# Mutational Analysis of a Nanobody Paratope Facing Salinicola Alg14

The target is the oligosaccharide biosynthesis protein Alg14 from Salinicola, possibly a single domain of it. The site poses a mixed chemical problem. Strands supply greasy side chains, with a tyrosine and a glutamate among them, while the surrounding loops offer leucines, exposed backbone and basic residues. A binder must therefore bury hydrophobic surface, satisfy polar backbone groups and avoid misplaced charge. All structures and binding effects in this chapter are computational inferences, not laboratory observations.

Target sequence: MRALLVASFGGHLVQLERIAAHLSLGSTVWVTTRPASMDQPHHVITDFNKTTLWRAGRCAVDIQRILRHERCDAAISTGAAPGLLCLALARLGGSYTIWIDSVANVRRLSLSGRLATWLCHETLTQWPEVAASHRRVSYLGSVL

The binder is a nanobody, a single antibody domain that meets its target mainly through three loops, CDR1 to CDR3. Residues are numbered sequentially along each chain, not by an antibody scheme.

Starting nanobody sequence: EVQLVESGGGLVQAGGSLRLSCVASGISSLSGALAWYRQPPGNERDWVATIVPEITSYADSVKGRFTVSRDNAKNTLYLQMNSLEPEDTATYYCWDQKRRIWGQGTLVTVSS

This is the structural model for those sequences.
Amino acid sequence: MRALLVASFGGHLVQLERIAAHLSLGSTVWVTTRPASMDQPHHVITDFNKTTLWRAGRCAVDIQRILRHERCDAAISTGAAPGLLCLALARLGGSYTIWIDSVANVRRLSLSGRLATWLCHETLTQWPEVAASHRRVSYLGSVL
Amino acid sequence: EVQLVESGGGLVQAGGSLRLSCVASGISSLSGALAWYRQPPGNERDWVATIVPEITSYADSVKGRFTVSRDNAKNTLYLQMNSLEPEDTATYYCWDQKRRIWGQGTLVTVSS
């Protein structure tokens, strides 16, 4: 099992690192929006958000290059917009895609999480109330 | 009509093992997120384990002792329970998160 782990720098990356440490993943490849020191293979993609959407095209080019090179069976992301874009493109390339919504979203999915319910194979939450209130969302458990 | 049927429960001594099965009928395949829950006597239903293609997760109280797995060819979800303790006594339910369907439950009793 080879998994692509994608997160924007900051809190999203911290969450994904903690989640990955608690999961039984095989070989991993990391994708971040800023350089990071990692023992595993690591790539950097162009960052963007809803106020810098013009950068999304460059991010998509970066992602496609990585996906062609790394050939992962699964892709997992905790956010944010670059992570969601990566999962959408990975799914088109045949990867199994998993969104794990932020622990900060105790009662509702994030906007990206709501979009993930349509774009990804699985949308997971660590809050049982969020899973209960959204038909397309499953409870991962409390792993953080 | 889709149904989930658990089996494999029973009475076991502390330190023993059981393997629970949850068989799905009325569908061509189990897919997506599946889970085990348990309800101790007089208590609410507690989460035990989740399995999603590619990842598994466990409640702290069972981590290292319980293993969730699936056999897609048999449309069956499994829970291997080792080193059982009296506090593991409960009715165990499987849960199909996509379809929001519970099984009927299977009783596990662990005697000291």

In the starting model, CDR2 lies at the centre of the interface. The binder's Val52 packs against target Leu124, Pro53 against Tyr96, Glu54 against Met1 and Ala74, and Ile55 against Leu23. Thr50 and Ser57 hydrogen-bond to the backbone of Tyr139 and Leu140 respectively, and Thr50 also packs on Leu140. Framework Trp47 covers Tyr139 and Gly141. In CDR3, Gln97 engages Ser138 and Tyr139, while Arg100 bonds to the backbone of Ala131, Ala132 and His134 despite the like charge of nearby Arg135. This nanobody is the first working design; each mutant below is compared with the working design of its moment.

## 1. Ile55Ser

With Ile55Ser, predicted binding weakens by a wide margin. In the working design, Ile55 of CDR2 packs on target Leu23; the serine has no dependable placement in the model. A likely reason is that a small, polar side chain cannot replace the hydrophobic cover that isoleucine gives a leucine. The working design keeps Ile55.

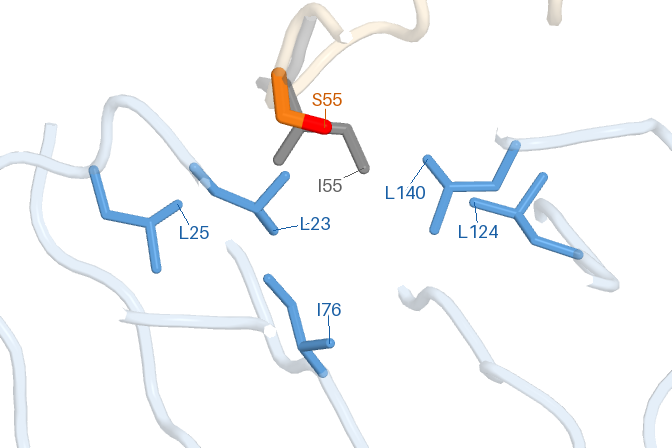
Binder mutation Ile55Ser laid onto the earlier design's pose, with the old side chain gray, the new one orange and target residues, including Leu23, Leu124 and Leu140, blue. Dashes in these pictures mark polar contacts in a single prediction; some don't hold up in repeat predictions, and the text doesn't count them.

## 2. Ser57Val and Arg99Glu

Bottom line on Ser57Val with Arg99Glu: predicted binding is about unaffected. At the edge of CDR2, Ser57 hydrogen-bonds to the backbone of target Leu140, whereas Val57 packs on that leucine. In CDR3, Arg99 makes only marginal contact with target Arg135, and Glu99 makes no steady contact. The valine's hydrophobic packing may offset the lost hydrogen bond, but the pair does not separate the two effects. Neither mutation is carried forward.

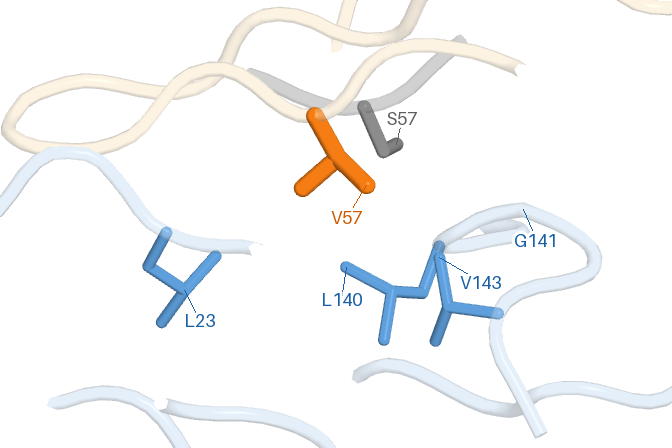
Binder mutation Ser57Val beside target residues Leu23, Leu140, Gly141 and Val143.

## 3. Gly32Tyr and Ser57Pro

Introducing Gly32Tyr and Ser57Pro into the binder decreases its predicted affinity for the target. Gly32, in CDR1, only grazes target Tyr96 and Glu122, while Tyr32 packs on Glu122. Pro57 packs on Leu23 and Leu140 but gives up the serine's hydrogen bond. Elsewhere, Trp47 gains Ser142 and Val143, and Asp60 bonds to His22, yet Thr50 loses its bond to the Tyr139 backbone. The loss of two hydrogen bonds to the target backbone may outweigh the added packing. The working design stays unchanged.

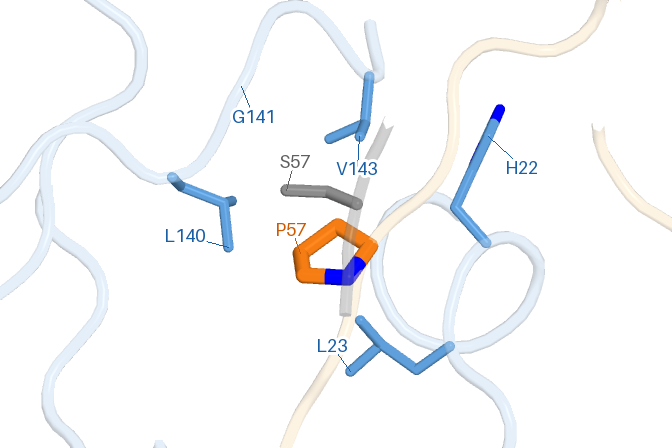
Binder mutation Ser57Pro beside target residues His22, Leu23, Leu140, Gly141 and Val143.

## 4. Ile55Val and Ser57Ile

Relative to the working design, Ile55Val with Ser57Ile makes the predicted interaction with the target weaker. Val55 still packs on target Leu23 and adds Ile98. Ile57 replaces the serine's backbone hydrogen bond with packing on His22, Leu23, Leu140 and Val143, and binder Asp60 gains a hydrogen bond to His22. On paper the mutant touches more of the target, so the contacts do not explain its poorer standing. Both original residues remain.

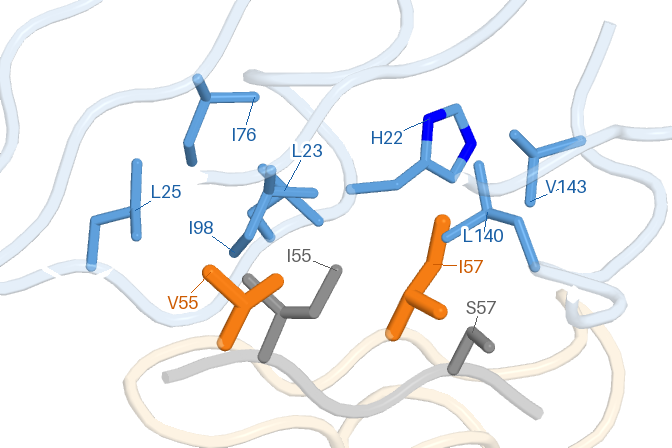
Binder mutations Ile55Val and Ser57Ile among target residues His22, Leu23, Ile98, Leu140 and Val143.

## 5. Ile55Phe and Arg100Ser

With Ile55Phe and Arg100Ser, predicted binding weakens by a wide margin. Ile55 gives up its packing on target Leu23 for a phenylalanine that the model cannot place reliably. In CDR3, Arg100 hydrogen-bonds to the backbone of Ala131, Ala132 and His134, and Ser100 is equally unsettled. Serine is probably too short to stand in for arginine's reach, though the double mutant cannot say which change costs more. The working design retains Ile55 and Arg100.

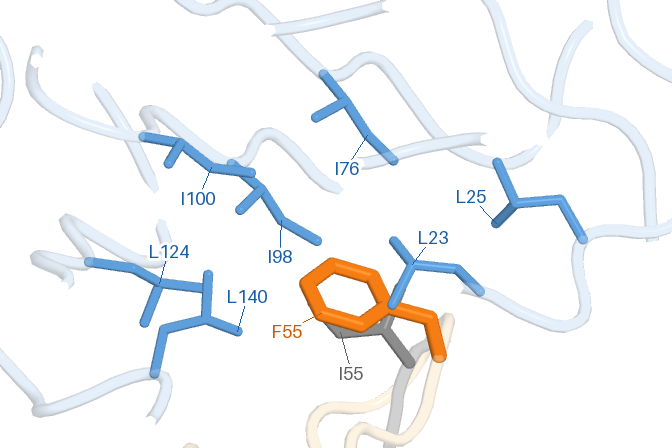
Binder mutation Ile55Phe near target residues Leu23, Leu25, Ile76, Ile98 and Leu124.

## 6. Thr50Asp and Arg99His

Bottom line on Thr50Asp with Arg99His: poorer predicted binding. Thr50 lies in CDR2, where it hydrogen-bonds to the backbone of target Tyr139 and packs on Leu140. Neither Asp50 nor His99 adopts a trustworthy position, and the original Arg99 makes little contact with Arg135 to begin with. Aspartate remains polar but brings a negative charge next to a leucine, a plausible handicap. The two effects are not isolated, and neither mutation enters the working design.

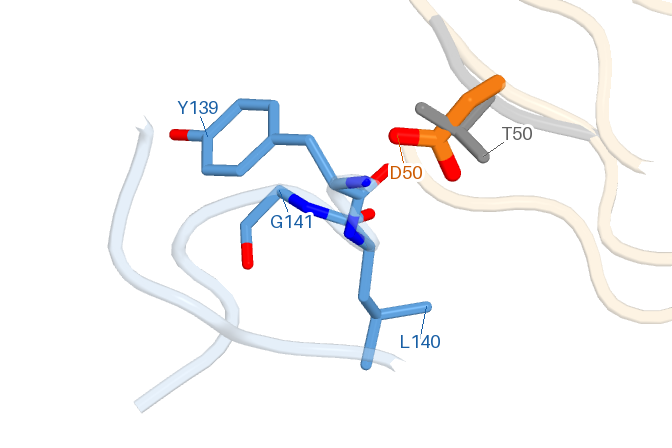
Binder mutation Thr50Asp laid onto the earlier design's pose, beside target residues Tyr139, Leu140 and Gly141.

## 7. Val52Leu

Introducing Val52Leu into the binder greatly decreases its predicted affinity for the target. Val52, in CDR2, packs on target Leu124 from a strand of the site. Leucine is just as hydrophobic in character but larger, and its modelled placement is unreliable. Since polarity hardly changes, the likeliest explanation is size: the space here may not admit a longer side chain. Val52 stays in the working design.

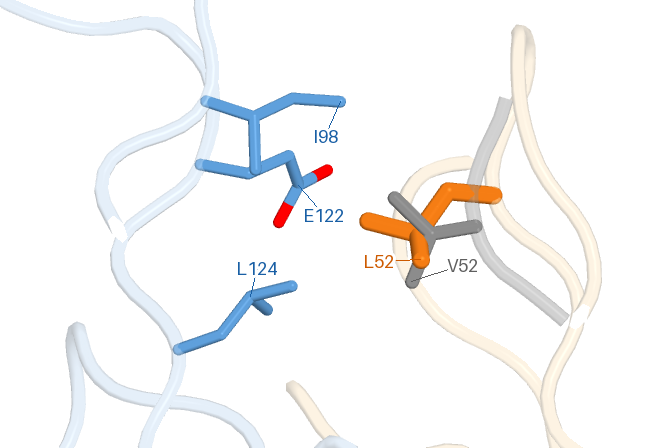
Binder mutation Val52Leu beside target residues Ile98, Glu122 and Leu124.

## 8. Thr50Ile and Ser57Leu

Relative to the working design, Thr50Ile with Ser57Leu makes the predicted interaction with the target much weaker. Thr50 and Ser57 both hydrogen-bond to the target backbone, at Tyr139 and Leu140 respectively. Their aliphatic replacements have no side-chain group able to do so, and neither settles into a clear position. Losing both polar links at once may be the problem, although the pair leaves their separate costs unknown. Thr50 and Ser57 are kept.

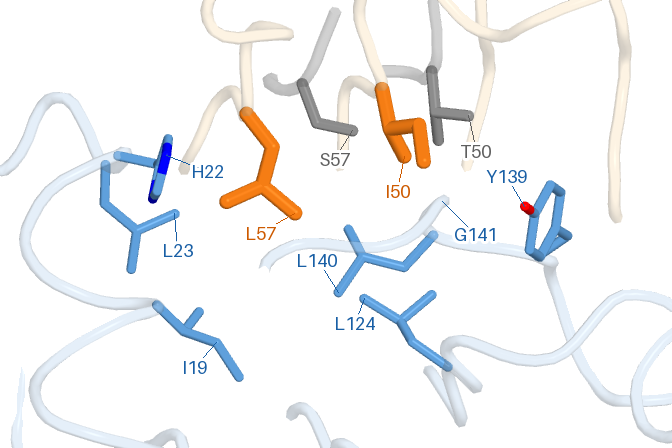
Binder mutations Thr50Ile and Ser57Leu near target residues His22, Leu23, Leu124, Tyr139 and Leu140.

## 9. Arg99Glu

With Arg99Glu alone, predicted binding weakens. Arg99 hardly meets target Arg135, and Glu99 has no lasting contact, so the visible changes lie elsewhere. Trp47 gains Leu140, and Gln97 moves its hydrogen bond from the backbone of Tyr139 to that of Val137, on which it also packs. Meanwhile, Thr50 loses its packing on Leu140 and Val52 its packing on Leu124. This lost hydrophobic contact may contribute. Beside Ser57Val, the same mutation leaves predicted binding roughly level, so valine may compensate, but it is not tested alone. Arg99 stays.

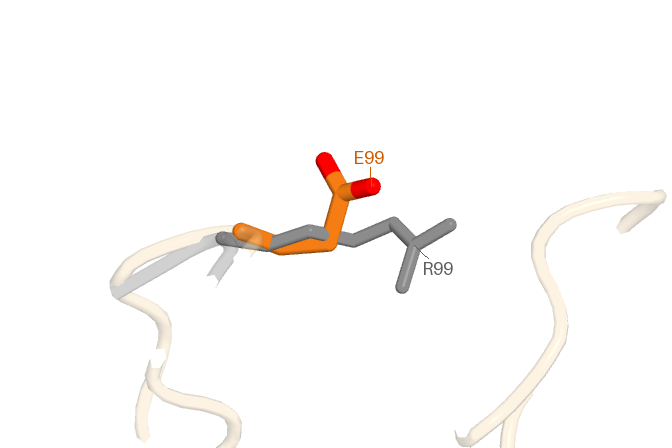
Binder mutation Arg99Glu, with no target residue close enough to be drawn.

## 10. Ser57Glu

Bottom line on Ser57Glu: much poorer predicted binding. Ser57 is small and polar, and it hydrogen-bonds to the backbone of target Leu140. Glu57 is longer and negatively charged, and the model gives it no convincing position. Placing a charge among neighbours such as Leu23 and Leu140 is probably unfavourable. This single mutation isolates the effect of glutamate, and the working design keeps Ser57.

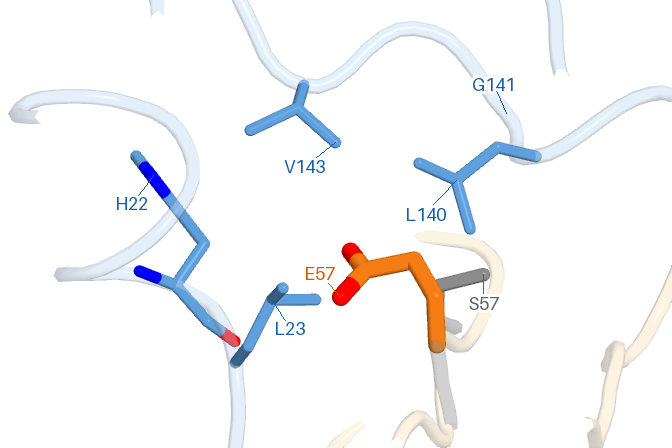
Binder mutation Ser57Glu beside target residues His22, Leu23, Leu140, Gly141 and Val143.

## 11. Val52Gly and Pro53Ser

Introducing Val52Gly and Pro53Ser into the binder decreases its predicted affinity for the target by a wide margin. Val52 packs on target Leu124, and its neighbour Pro53 on Tyr96. Glycine has no side chain to bury, serine is small and polar, and neither replacement is placed with confidence. Loss of hydrophobic surface at both positions is a reasonable inference, but the shares remain unresolved. Val52 and Pro53 are retained.

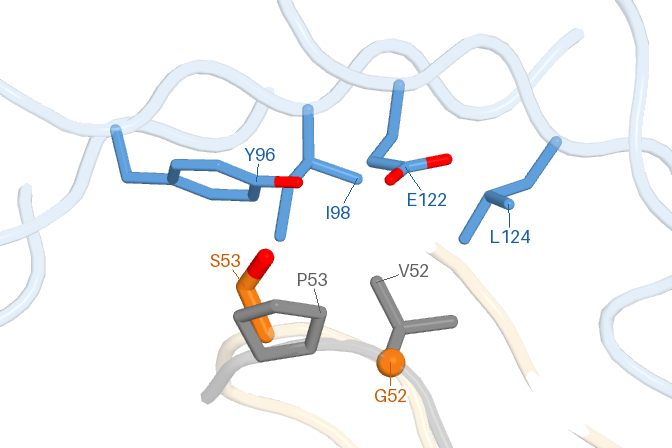
Binder mutations Val52Gly and Pro53Ser laid onto the earlier design's pose, near target residues Tyr96, Ile98, Glu122 and Leu124.

## 12. Glu54Arg

Relative to the working design, Glu54Arg makes the predicted interaction with the target stronger. Glu54, in CDR2, packs on target Met1 and Ala74. Arg54 keeps Met1 and exchanges Ala74 for Tyr96, while Arg100 gains packing on Ala132. Arginine's long side chain, partly hydrocarbon, plausibly suits a methionine and an aromatic ring better than the shorter, acidic glutamate. As a single mutation, the gain belongs to this position. Arg54 enters the working design.

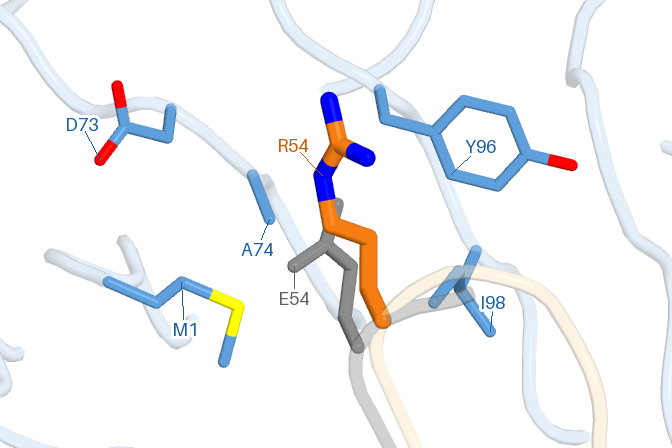
Binder mutation Glu54Arg near target residues Met1, Asp73, Ala74, Tyr96 and Ile98.

## 13. Ala33Phe

With Ala33Phe, predicted binding weakens by a wide margin. Ala33, in CDR1, makes only slight contact with target Glu122 and Ser138. The much larger phenylalanine finds no reliable position in the model. Its bulk is probably not accommodated by the surroundings as they stand. The working design therefore keeps Ala33 together with Arg54.

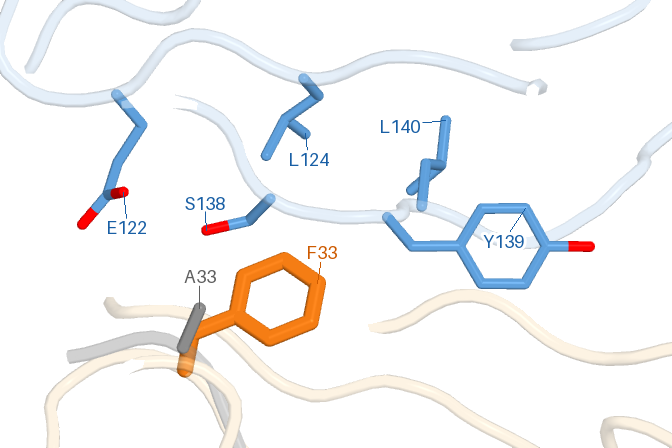
Binder mutation Ala33Phe beside target residues Glu122, Leu124, Ser138, Tyr139 and Leu140.

## 14. Ala33Phe and Ser57Trp

Bottom line on Ala33Phe with Ser57Trp: improved predicted binding. Phe33 now packs on target Glu122, Leu124 and Ser138. Trp57 keeps the hydrogen bond to the Leu140 backbone and packs on Leu23, Leu124 and Leu140. Trp47 gains Ser142 and Val143, and Val52 shifts from Leu124 to Tyr96, while Thr50 loses its contacts with Tyr139 and Leu140. Tryptophan may succeed by joining broad hydrophobic cover to a retained polar link. Phe33 alone fares badly, so its benefit appears to depend on Trp57, which is not tested alone. Both mutations join Arg54 in the working design.

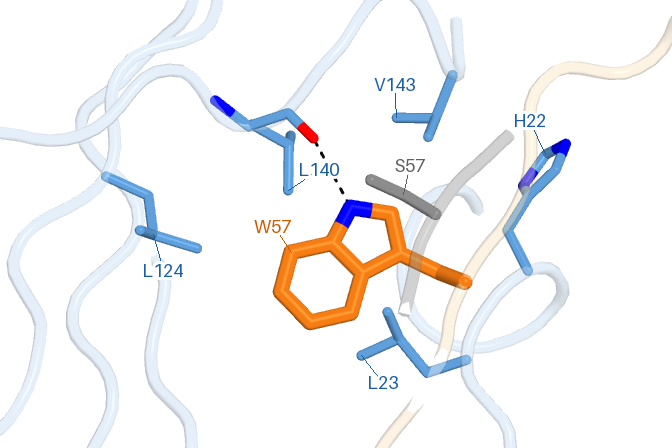
Binder mutation Ser57Trp among target residues His22, Leu23, Leu124, Leu140 and Val143.

## 15. Ser31Asn and Pro53His

Introducing Ser31Asn and Pro53His into the binder increases its predicted affinity for the target. In CDR1, neither Ser31 nor Asn31 makes steady contact. In CDR2, His53 keeps the packing on target Tyr96, where an aromatic ring may suit tyrosine better than proline does. Val52 gains Glu122, and Lys63 exchanges the Ala21 backbone for His22. On the debit side, Ile55 leaves Leu23 and Arg100 again sits near the like-charged Arg135. The pair does not apportion the gain. Both mutations are carried forward.

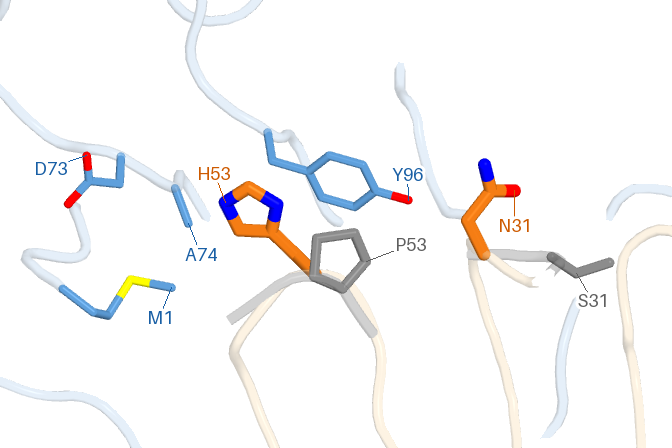
Binder mutations Ser31Asn and Pro53His near target residues Met1, Asp73, Ala74 and Tyr96.

## The final design

The last mutant is the best overall, and its predicted binding is far stronger than the starting nanobody's. It carries Ser31Asn, Ala33Phe, Pro53His, Glu54Arg and Ser57Trp.

Final nanobody sequence: EVQLVESGGGLVQAGGSLRLSCVASGISSLNGFLAWYRQPPGNERDWVATIVHRITWYADSVKGRFTVSRDNAKNTLYLQMNSLEPEDTATYYCWDQKRRIWGQGTLVTVSS

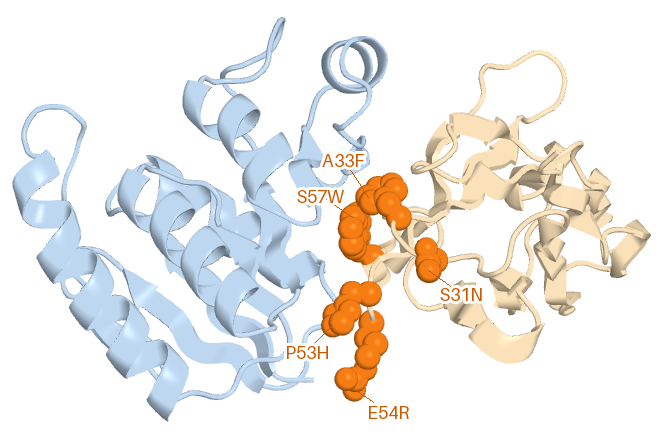
The whole final complex, with the target pale blue, the binder pale orange and the side chains that differ from the start shown as orange spheres.

## What this target wants from a binder

The predictions favor a CDR2-centred interface supported by CDR1 and CDR3. Position 57 seems to want a side chain that combines hydrophobic breadth with a hydrogen bond to the Leu140 backbone. Tryptophan does this in the final model, although its success is seen only beside Phe33. Glutamate there is strongly disfavored, and the aliphatic replacements bring no gain in the pairs tried. Position 33 can hold phenylalanine against Glu122, Leu124 and Ser138, but apparently only with a suitable partner.

Facing Tyr96, the predictions favor a histidine at position 53, with the caveat that it arrives together with Asn31. Arginine at position 54 has the clearest support, since it improves predicted binding by itself, though it is not among the steady contacts of the final model. Val52 is best left alone: leucine is much worse, as is glycine in a pair. Ile55 also deserves to stay. Serine there is very costly, and valine and phenylalanine appear only in weaker pairs. In the final model it packs on Met1 and Leu25.

Polar links complete the picture. Thr56 hydrogen-bonds to Ser24 through both backbone and side chain, Lys63 bonds to His22, and Gln97 bonds to the Val137 backbone. Thr50 loses its contacts along the way, yet neither aspartate nor isoleucine there appears in a favorable pair. In CDR3, keeping Arg99 is the safer course, because glutamate alone weakens predicted binding for reasons the contacts only partly show. Arg100 packs on Arg135 despite their like charges, and its one replacement, serine, is tried only alongside a change at Ile55, so its value remains uncertain. Overall, the predictions favor broad, partly aromatic cover with selected hydrogen bonds, and they caution against acidic side chains beside the leucines and against altering bulk at Val52.